User: The target is Immunity protein 50: MFVMNLEDVNLEMDKINAYLRRCLWMDFEFCMMSAGQIVLSGSIDQSNEYAIDIVFDQPYFVSTLFLWHTDTSKVFIELASEDEEIEFNKKYRTEIGNYIFKINVEYFDRPPIFIAAKKISCIILDENPFREQ
The starting nanobody, numbered sequentially like the target, is: EVQLVESGGGVVQPGRSLRLSCAASGFTFSKYFMHWVRQAPGKGLEWIGWIDDDDDAKYNPSLKSLVTISRDDSTNTLYLQMNSLRAEDTAIYYCARLRFGDFNNPSNYWGKGTLVTVSS

Computed backbone of the complex, before any changes:
Amino acid sequence: MFVMNLEDVNLEMDKINAYLRRCLWMDFEFCMMSAGQIVLSGSIDQSNEYAIDIVFDQPYFVSTLFLWHTDTSKVFIELASEDEEIEFNKKYRTEIGNYIFKINVEYFDRPPIFIAAKKISCIILDENPFREQ
Amino acid sequence: EVQLVESGGGVVQPGRSLRLSCAASGFTFSKYFMHWVRQAPGKGLEWIGWIDDDDDAKYNPSLKSLVTISRDDSTNTLYLQMNSLRAEDTAIYYCARLRFGDFNNPSNYWGKGTLVTVSS
């Protein structure tokens, strides 16, 4: 199978979006990249342990900041629209079988983060990050 | 309503060439990337290639020397030219409009397919 099942992709994105909607804020950083994996990690500040990891397997393309603040009142992650997919595939010659994830960033005059990858998973490390000081 | 109707299949001798057509309706054909996919008897779906909205095509590396995909946006028609046909090219050939190249995406549209049988 070239790609993760869409239903499972949507389930993982729903977990991420639901978790972040419960948060007052979340700071994300580009935590790790290897040939087979990208990890984005979120915390409530840089001195705290990570509360959530978002893992992309078999990445093809990434455009990202190393650190950003997330507007948790809006959808954090969604799949590219069909028009966005067409433009992305044409521009970057995307290999078949990659989902194109669009990540919202707070900076309103900057383009969103795009990640093309075959799989996504959400690892919630702390269910209640705001409960402790 | 999106419709895709393949035609041009049939029985052909090994070594011959065949051109398949796919008539598209119910959407703005010229805006969309279009795919050819085939399924041999008892096998899974095999992606043949795609063509973008500017007539640039990409192919399955194992097939790229044997096939050519083209489109005519004035007649809303997608084409698959196959050369030097072999018995293993016997399959049902589908045209499709796919999201992310995911054969199982519920937003995909598939034709009903056209059977090509390569037999001496």

Advisor: Every structure and effect described here is computed by a prediction model, not measured.

User: Nanobody D52 has no steady contact, while R97 forms a salt bridge with target E82. What is expected from D to S at position 52 plus R to G at position 97?

Advisor: Probably greatly diminished binding, so the starting design remains the reference, the best so far. The mutant cannot be placed reliably. Losing the salt bridge may matter, but neither substitution is isolated.

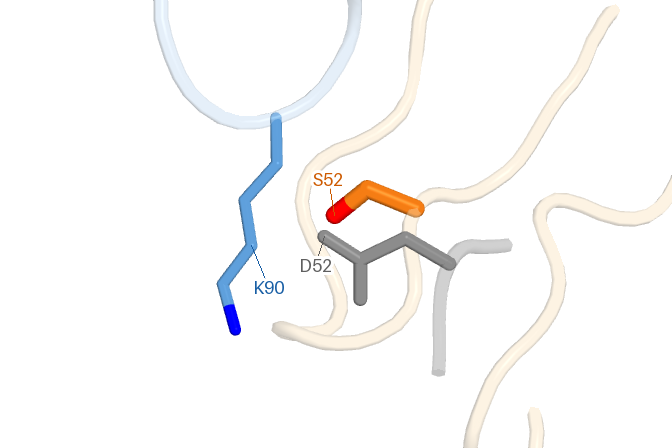
D to S at position 52 near target K90, with the old side chain gray, the new orange and target residues blue. Throughout, dashed lines are the polar contacts of just the one model drawn; the text counts only contacts that most of the models share.

User: K31 in CDR1 grazes target D83 and I86. True or false: K to Y at position 31 favors binding.

Advisor: False; predicted binding weakens. The pose is uncertain, but a positive charge may suit the acidic D83 better.

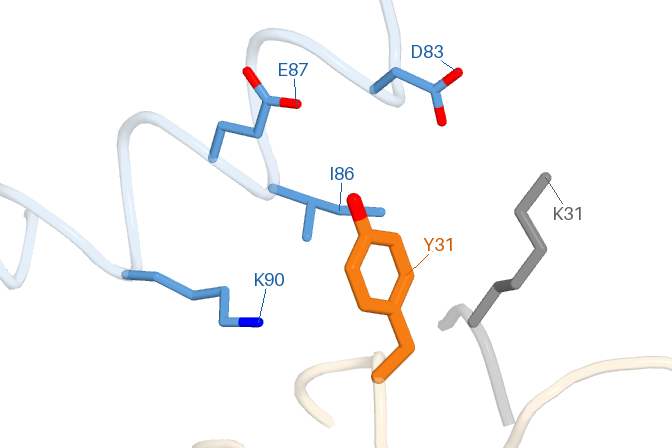
K to Y at position 31, near target D83, I86, E87 and K90.

User: D54 brushes target K90, and N105 brushes target L6. Is D to N at position 54 with N to D at position 105 harmful or helpful?

Advisor: Very harmful, the model predicts. No dependable pose emerges, and such faint original contacts do not explain the drop.

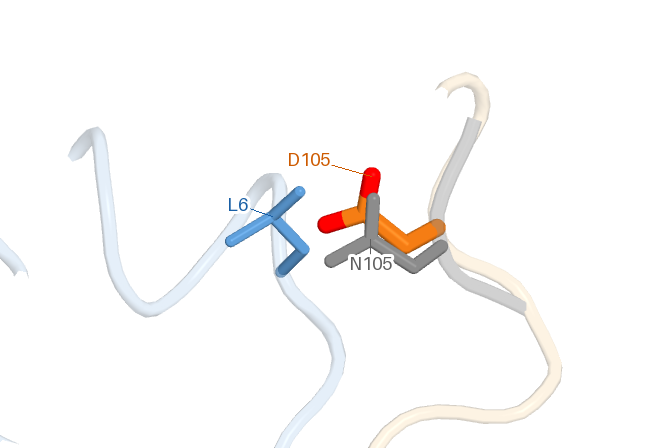
N to D at position 105, overlaid on the reference pose beside target L6.

User: F100 in CDR3 lies against target L79, E85, Y99 and I100, its backbone hydrogen-bonding to E85 and G97. Does F to Q at position 100 make a stronger or weaker binder?

Advisor: Much stronger in the prediction, and this mutant becomes the reference. Q100 keeps the backbone bond to target E85, contacts E85, N89 and I96, and hydrogen-bonds to N89. Nanobody W50 and A57 also engage target R93. The amide probably supplies polar pairing that a phenyl ring cannot.

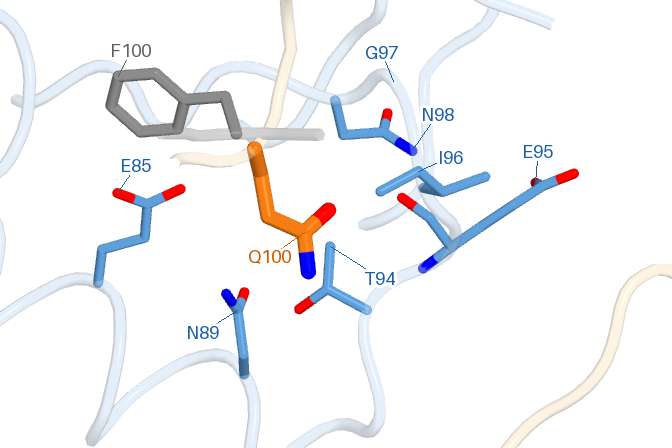
F to Q at position 100, with target E85, N89 and T94 through N98.

User: D54 now pairs with target K90. R99 touches target E82, salt-bridges E85 and hydrogen-bonds to the A80 backbone. Does D to L at position 54 with R to K at position 99 improve recognition?

Advisor: No, predicted recognition worsens sharply, with no trustworthy pose. Leucine removes a charge and lysine lacks arginine's broad hydrogen-bonding group; either could be responsible.

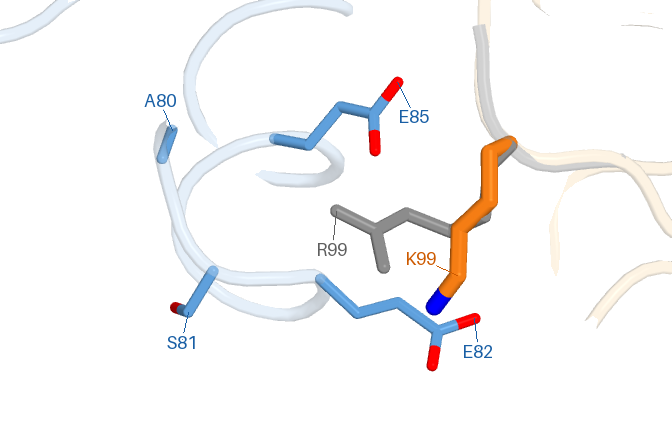
R to K at position 99, overlaid on the reference pose near target A80, E82 and E85.

User: R97 and R99 pair with target E82 and E85, respectively. What should follow from R to K at position 97 plus R to Y at position 99?

Advisor: Probably much weaker binding. The placement is unreliable. These glutamates may prefer arginine's reach and charge, though the substitutions' effects cannot be separated.

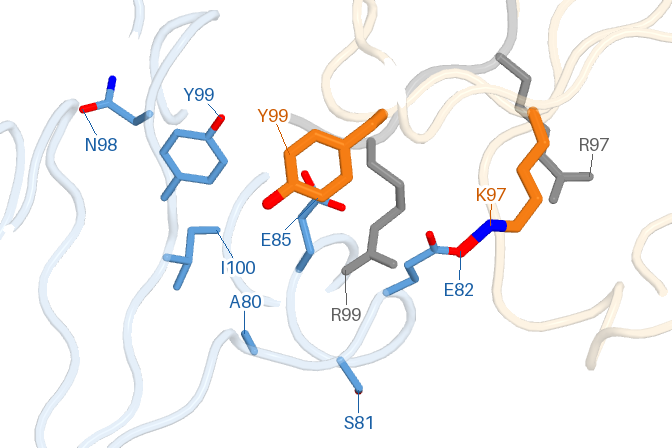
R to Y at position 99 and R to K at position 97, near target A80, E82 and E85.

User: F103 in CDR3 rests on target F2. True or false: F to L at position 103 favors binding.

Advisor: False; it is predicted to disfavor binding strongly. L103 holds no steady contact, and nanobody A57 and K58 lose their hydrogen bonds to target R93. The larger aromatic ring may brace the nanobody against the target's N-terminus.

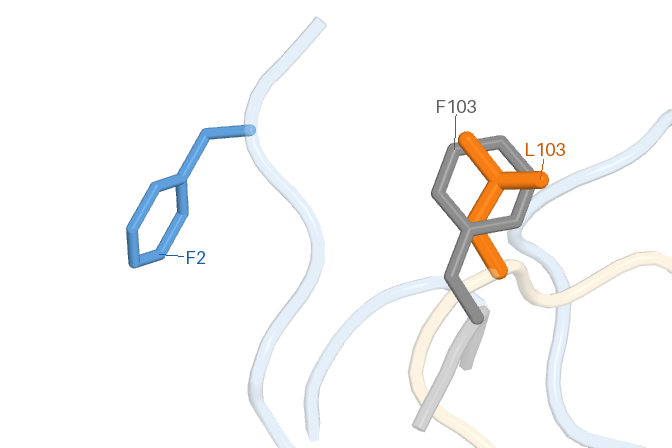
F to L at position 103, beside target F2.

User: D102 touches target N5 and L6, hydrogen-bonding to the L6 backbone. Does D to Y at position 102 harm or help the complex?

Advisor: The predicted harm is large. Y102 instead meets target M1, V3 and I96, while nanobody Q100 shifts from target N89 toward L79, and R99 loses its bond to target A80. The bulky ring probably displaces CDR3.

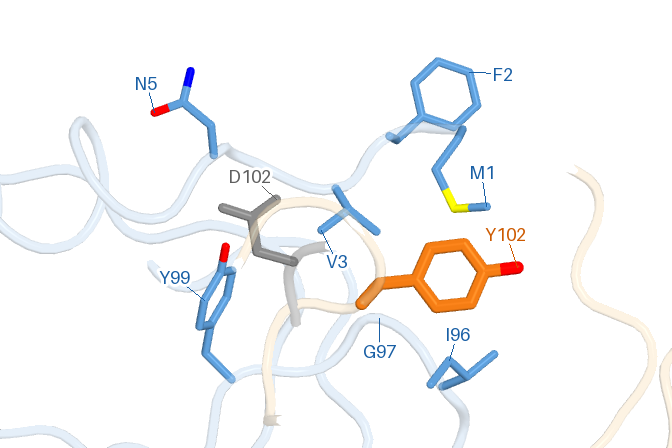
D to Y at position 102, near target M1, V3, N5 and I96.

User: In CDR2, the A57 backbone hydrogen-bonds to target R93, and K58 bonds to that residue's backbone. Is a mutant with A to T at position 57 and K to L at position 58 stronger or weaker?

Advisor: Stronger, as modelled, and it becomes the reference, retaining Q100. T57 keeps the backbone bond, L58 lies along target R93 and E95, and nanobody W47 and W50 gain contacts with target E95 and T94. Leucine may suit the carbon stems of the charged side chains, though threonine could also contribute.

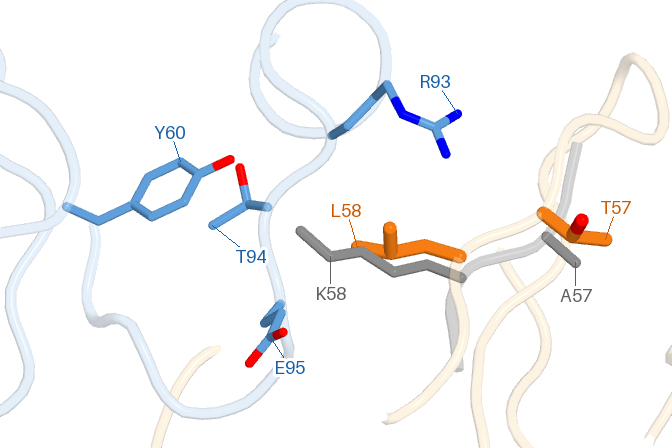
K to L at position 58 and A to T at position 57, near target R93, T94 and E95.

User: G101 skims target V3 and I96 through Y99. Does G to M at position 101 improve recognition?

Advisor: No, predicted recognition worsens. M101 contacts target N89, T94 and I96 and bonds backbone to backbone with G97, but nanobody Y32, W47 and L98 lose contacts. Making room for a side chain seems to unsettle the surrounding fit.

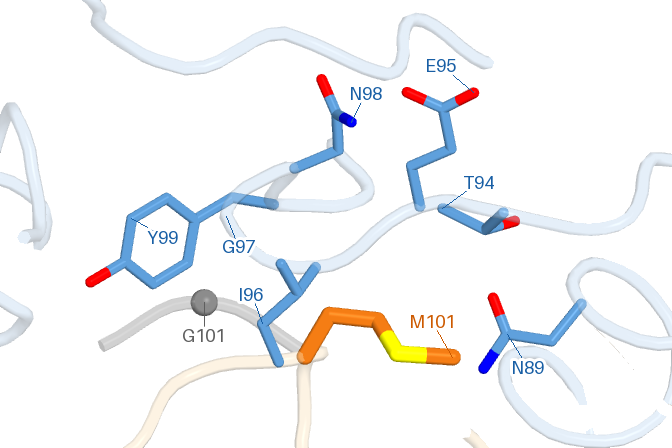
G to M at position 101, with target N89 and T94 through Y99.

User: W50 in CDR2 leans on target R93 and hydrogen-bonds to the T94 backbone. What is the expected outcome of W to E at position 50?

Advisor: Probably diminished binding. E50 hardly reaches target T94, and nanobody L58 loses its packing against R93. Glutamate apparently cannot replace the broad ring surface.

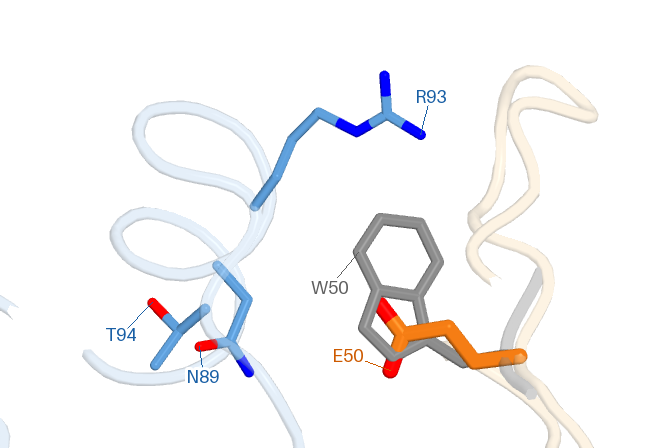
W to E at position 50, near target N89, R93 and T94.

User: F33 in CDR1 covers target I86, N89 and K90. D102 touches target N5, and its backbone bonds to Y99. True or false: F to I at position 33 with D to G at position 102 favors binding.

Advisor: False; predicted binding is about unchanged, and the reference stays. I33 retains only target I86, and G102 grazes I96 and G97. New contacts from nanobody Q100 to target L79, A80 and Y99 may offset the losses.

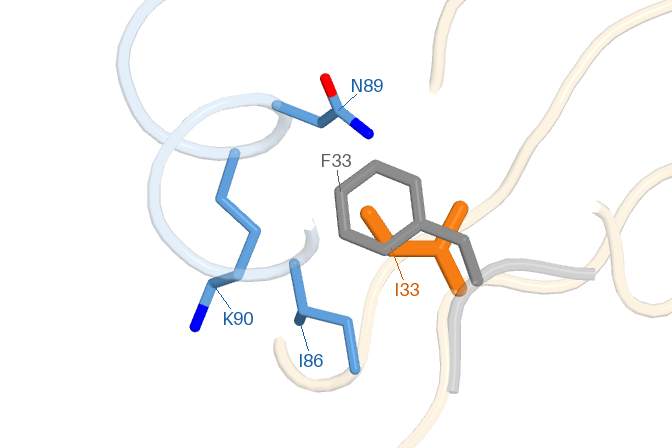
F to I at position 33, beside target I86, N89 and K90.

User: W50 engages target R93 and T94, while F103 now sits against target M1 and I96. Is W to D at position 50 with F to Y at position 103 harmful or helpful?

Advisor: It is predicted to be very harmful. D50 salt-bridges target R93, but nanobody T57 loses its bond there, and Y103 has no lasting contact. The new charge pair probably cannot repay the lost packing, though each substitution's share is unknown.

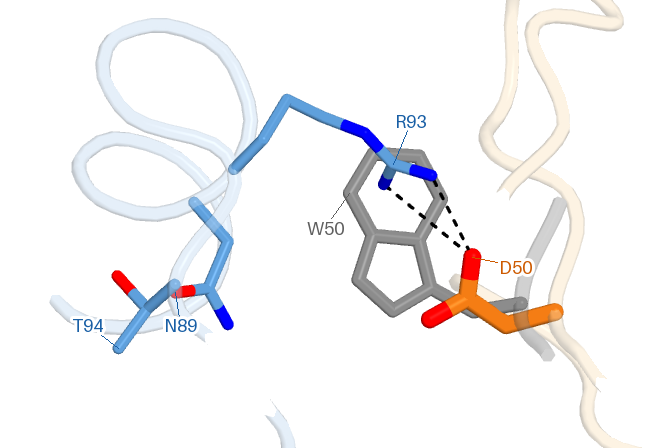
W to D at position 50, near target N89, R93 and T94.

User: D52 now forms a salt bridge with target K90. Does D to E at position 52 strengthen or weaken binding?

Advisor: Neither; it is modelled about on par with the reference, which stays. E52 touches target K90 and salt-bridges R93. With both basic residues nearby, the longer acid seems simply to trade partners.

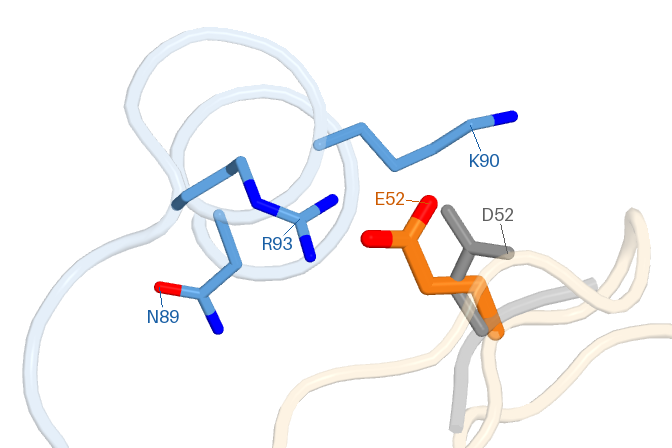
D to E at position 52, near target N89, K90 and R93.

User: R97 pairs with target E82, and Q100 hydrogen-bonds to target E85, N89 and the backbone of E95, G97 and N98. Does R to L at position 97 with Q to Y at position 100 improve recognition?

Advisor: No, computed recognition is far worse. L97 finds no steady partner. Y100 settles against target L79, E85, Y99 and I100, much as phenylalanine does. Losing the salt bridge, the amide's bonds or both probably accounts for this.

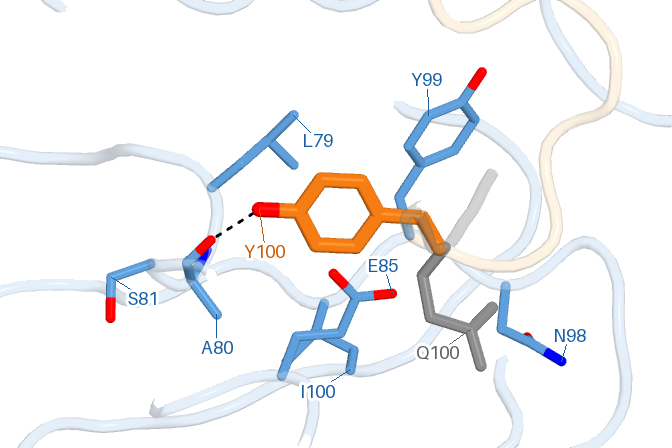
Q to Y at position 100, near target L79, A80, E85, Y99 and I100.

User: L58 spans target R93 and E95. What is expected from L to V at position 58?

Advisor: Probably weaker binding. V58 keeps target R93 but misses E95, and nanobody Q100 loses hydrogen bonds to target N89 and G97. Valine appears too short to cover this patch.

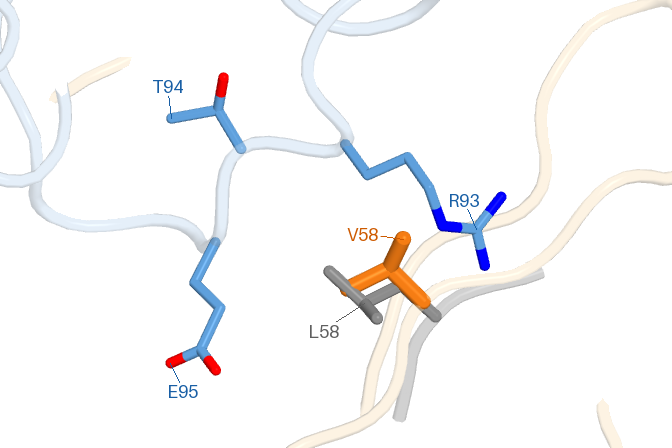
L to V at position 58, beside target R93, T94 and E95.

User: Which design is best overall, and what does this target want?

Advisor: The best carries F to Q at position 100, A to T at position 57 and K to L at position 58. It is predicted to bind far better than the start, with a confidently modelled interface: EVQLVESGGGVVQPGRSLRLSCAASGFTFSKYFMHWVRQAPGKGLEWIGWIDDDDDTLYNPSLKSLVTISRDDSTNTLYLQMNSLRAEDTAIYYCARLRQGDFNNPSNYWGKGTLVTVSS

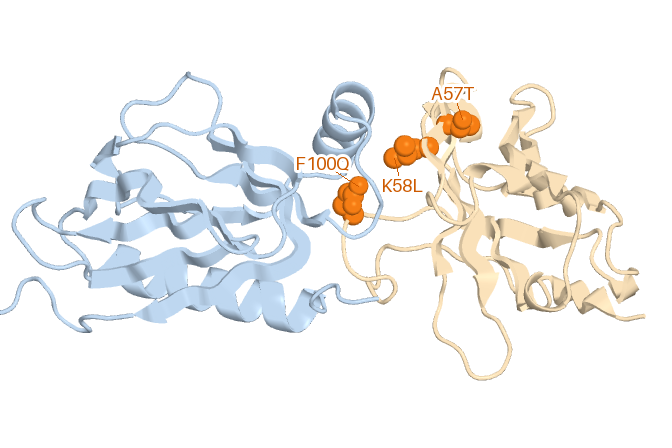
The final complex, with the target pale blue, the nanobody pale orange and substituted side chains as orange spheres.

The predictions favor matching the charges along the target's helix: nanobody R97 and R99 against E82 and E85, K31 against D83, and CDR2 acids against K90 and nearby R93. Position 52 accepts either acid, and the case for the arginines rests on paired substitutions.

At nanobody position 100, they favor glutamine, whose amide reaches target N89 and the backbone from E95 to N98. They also favor substantial nonpolar side chains: W50 and L58, alongside T57, over target R93 to E95, and F103 against target M1 and I96.

They disfavor aromatics at nanobody positions 100 and 102, bulk replacing G101, acids at 50, and smaller side chains at 58 or 103. Added local contacts can leave a design worse off when its neighbors lose theirs.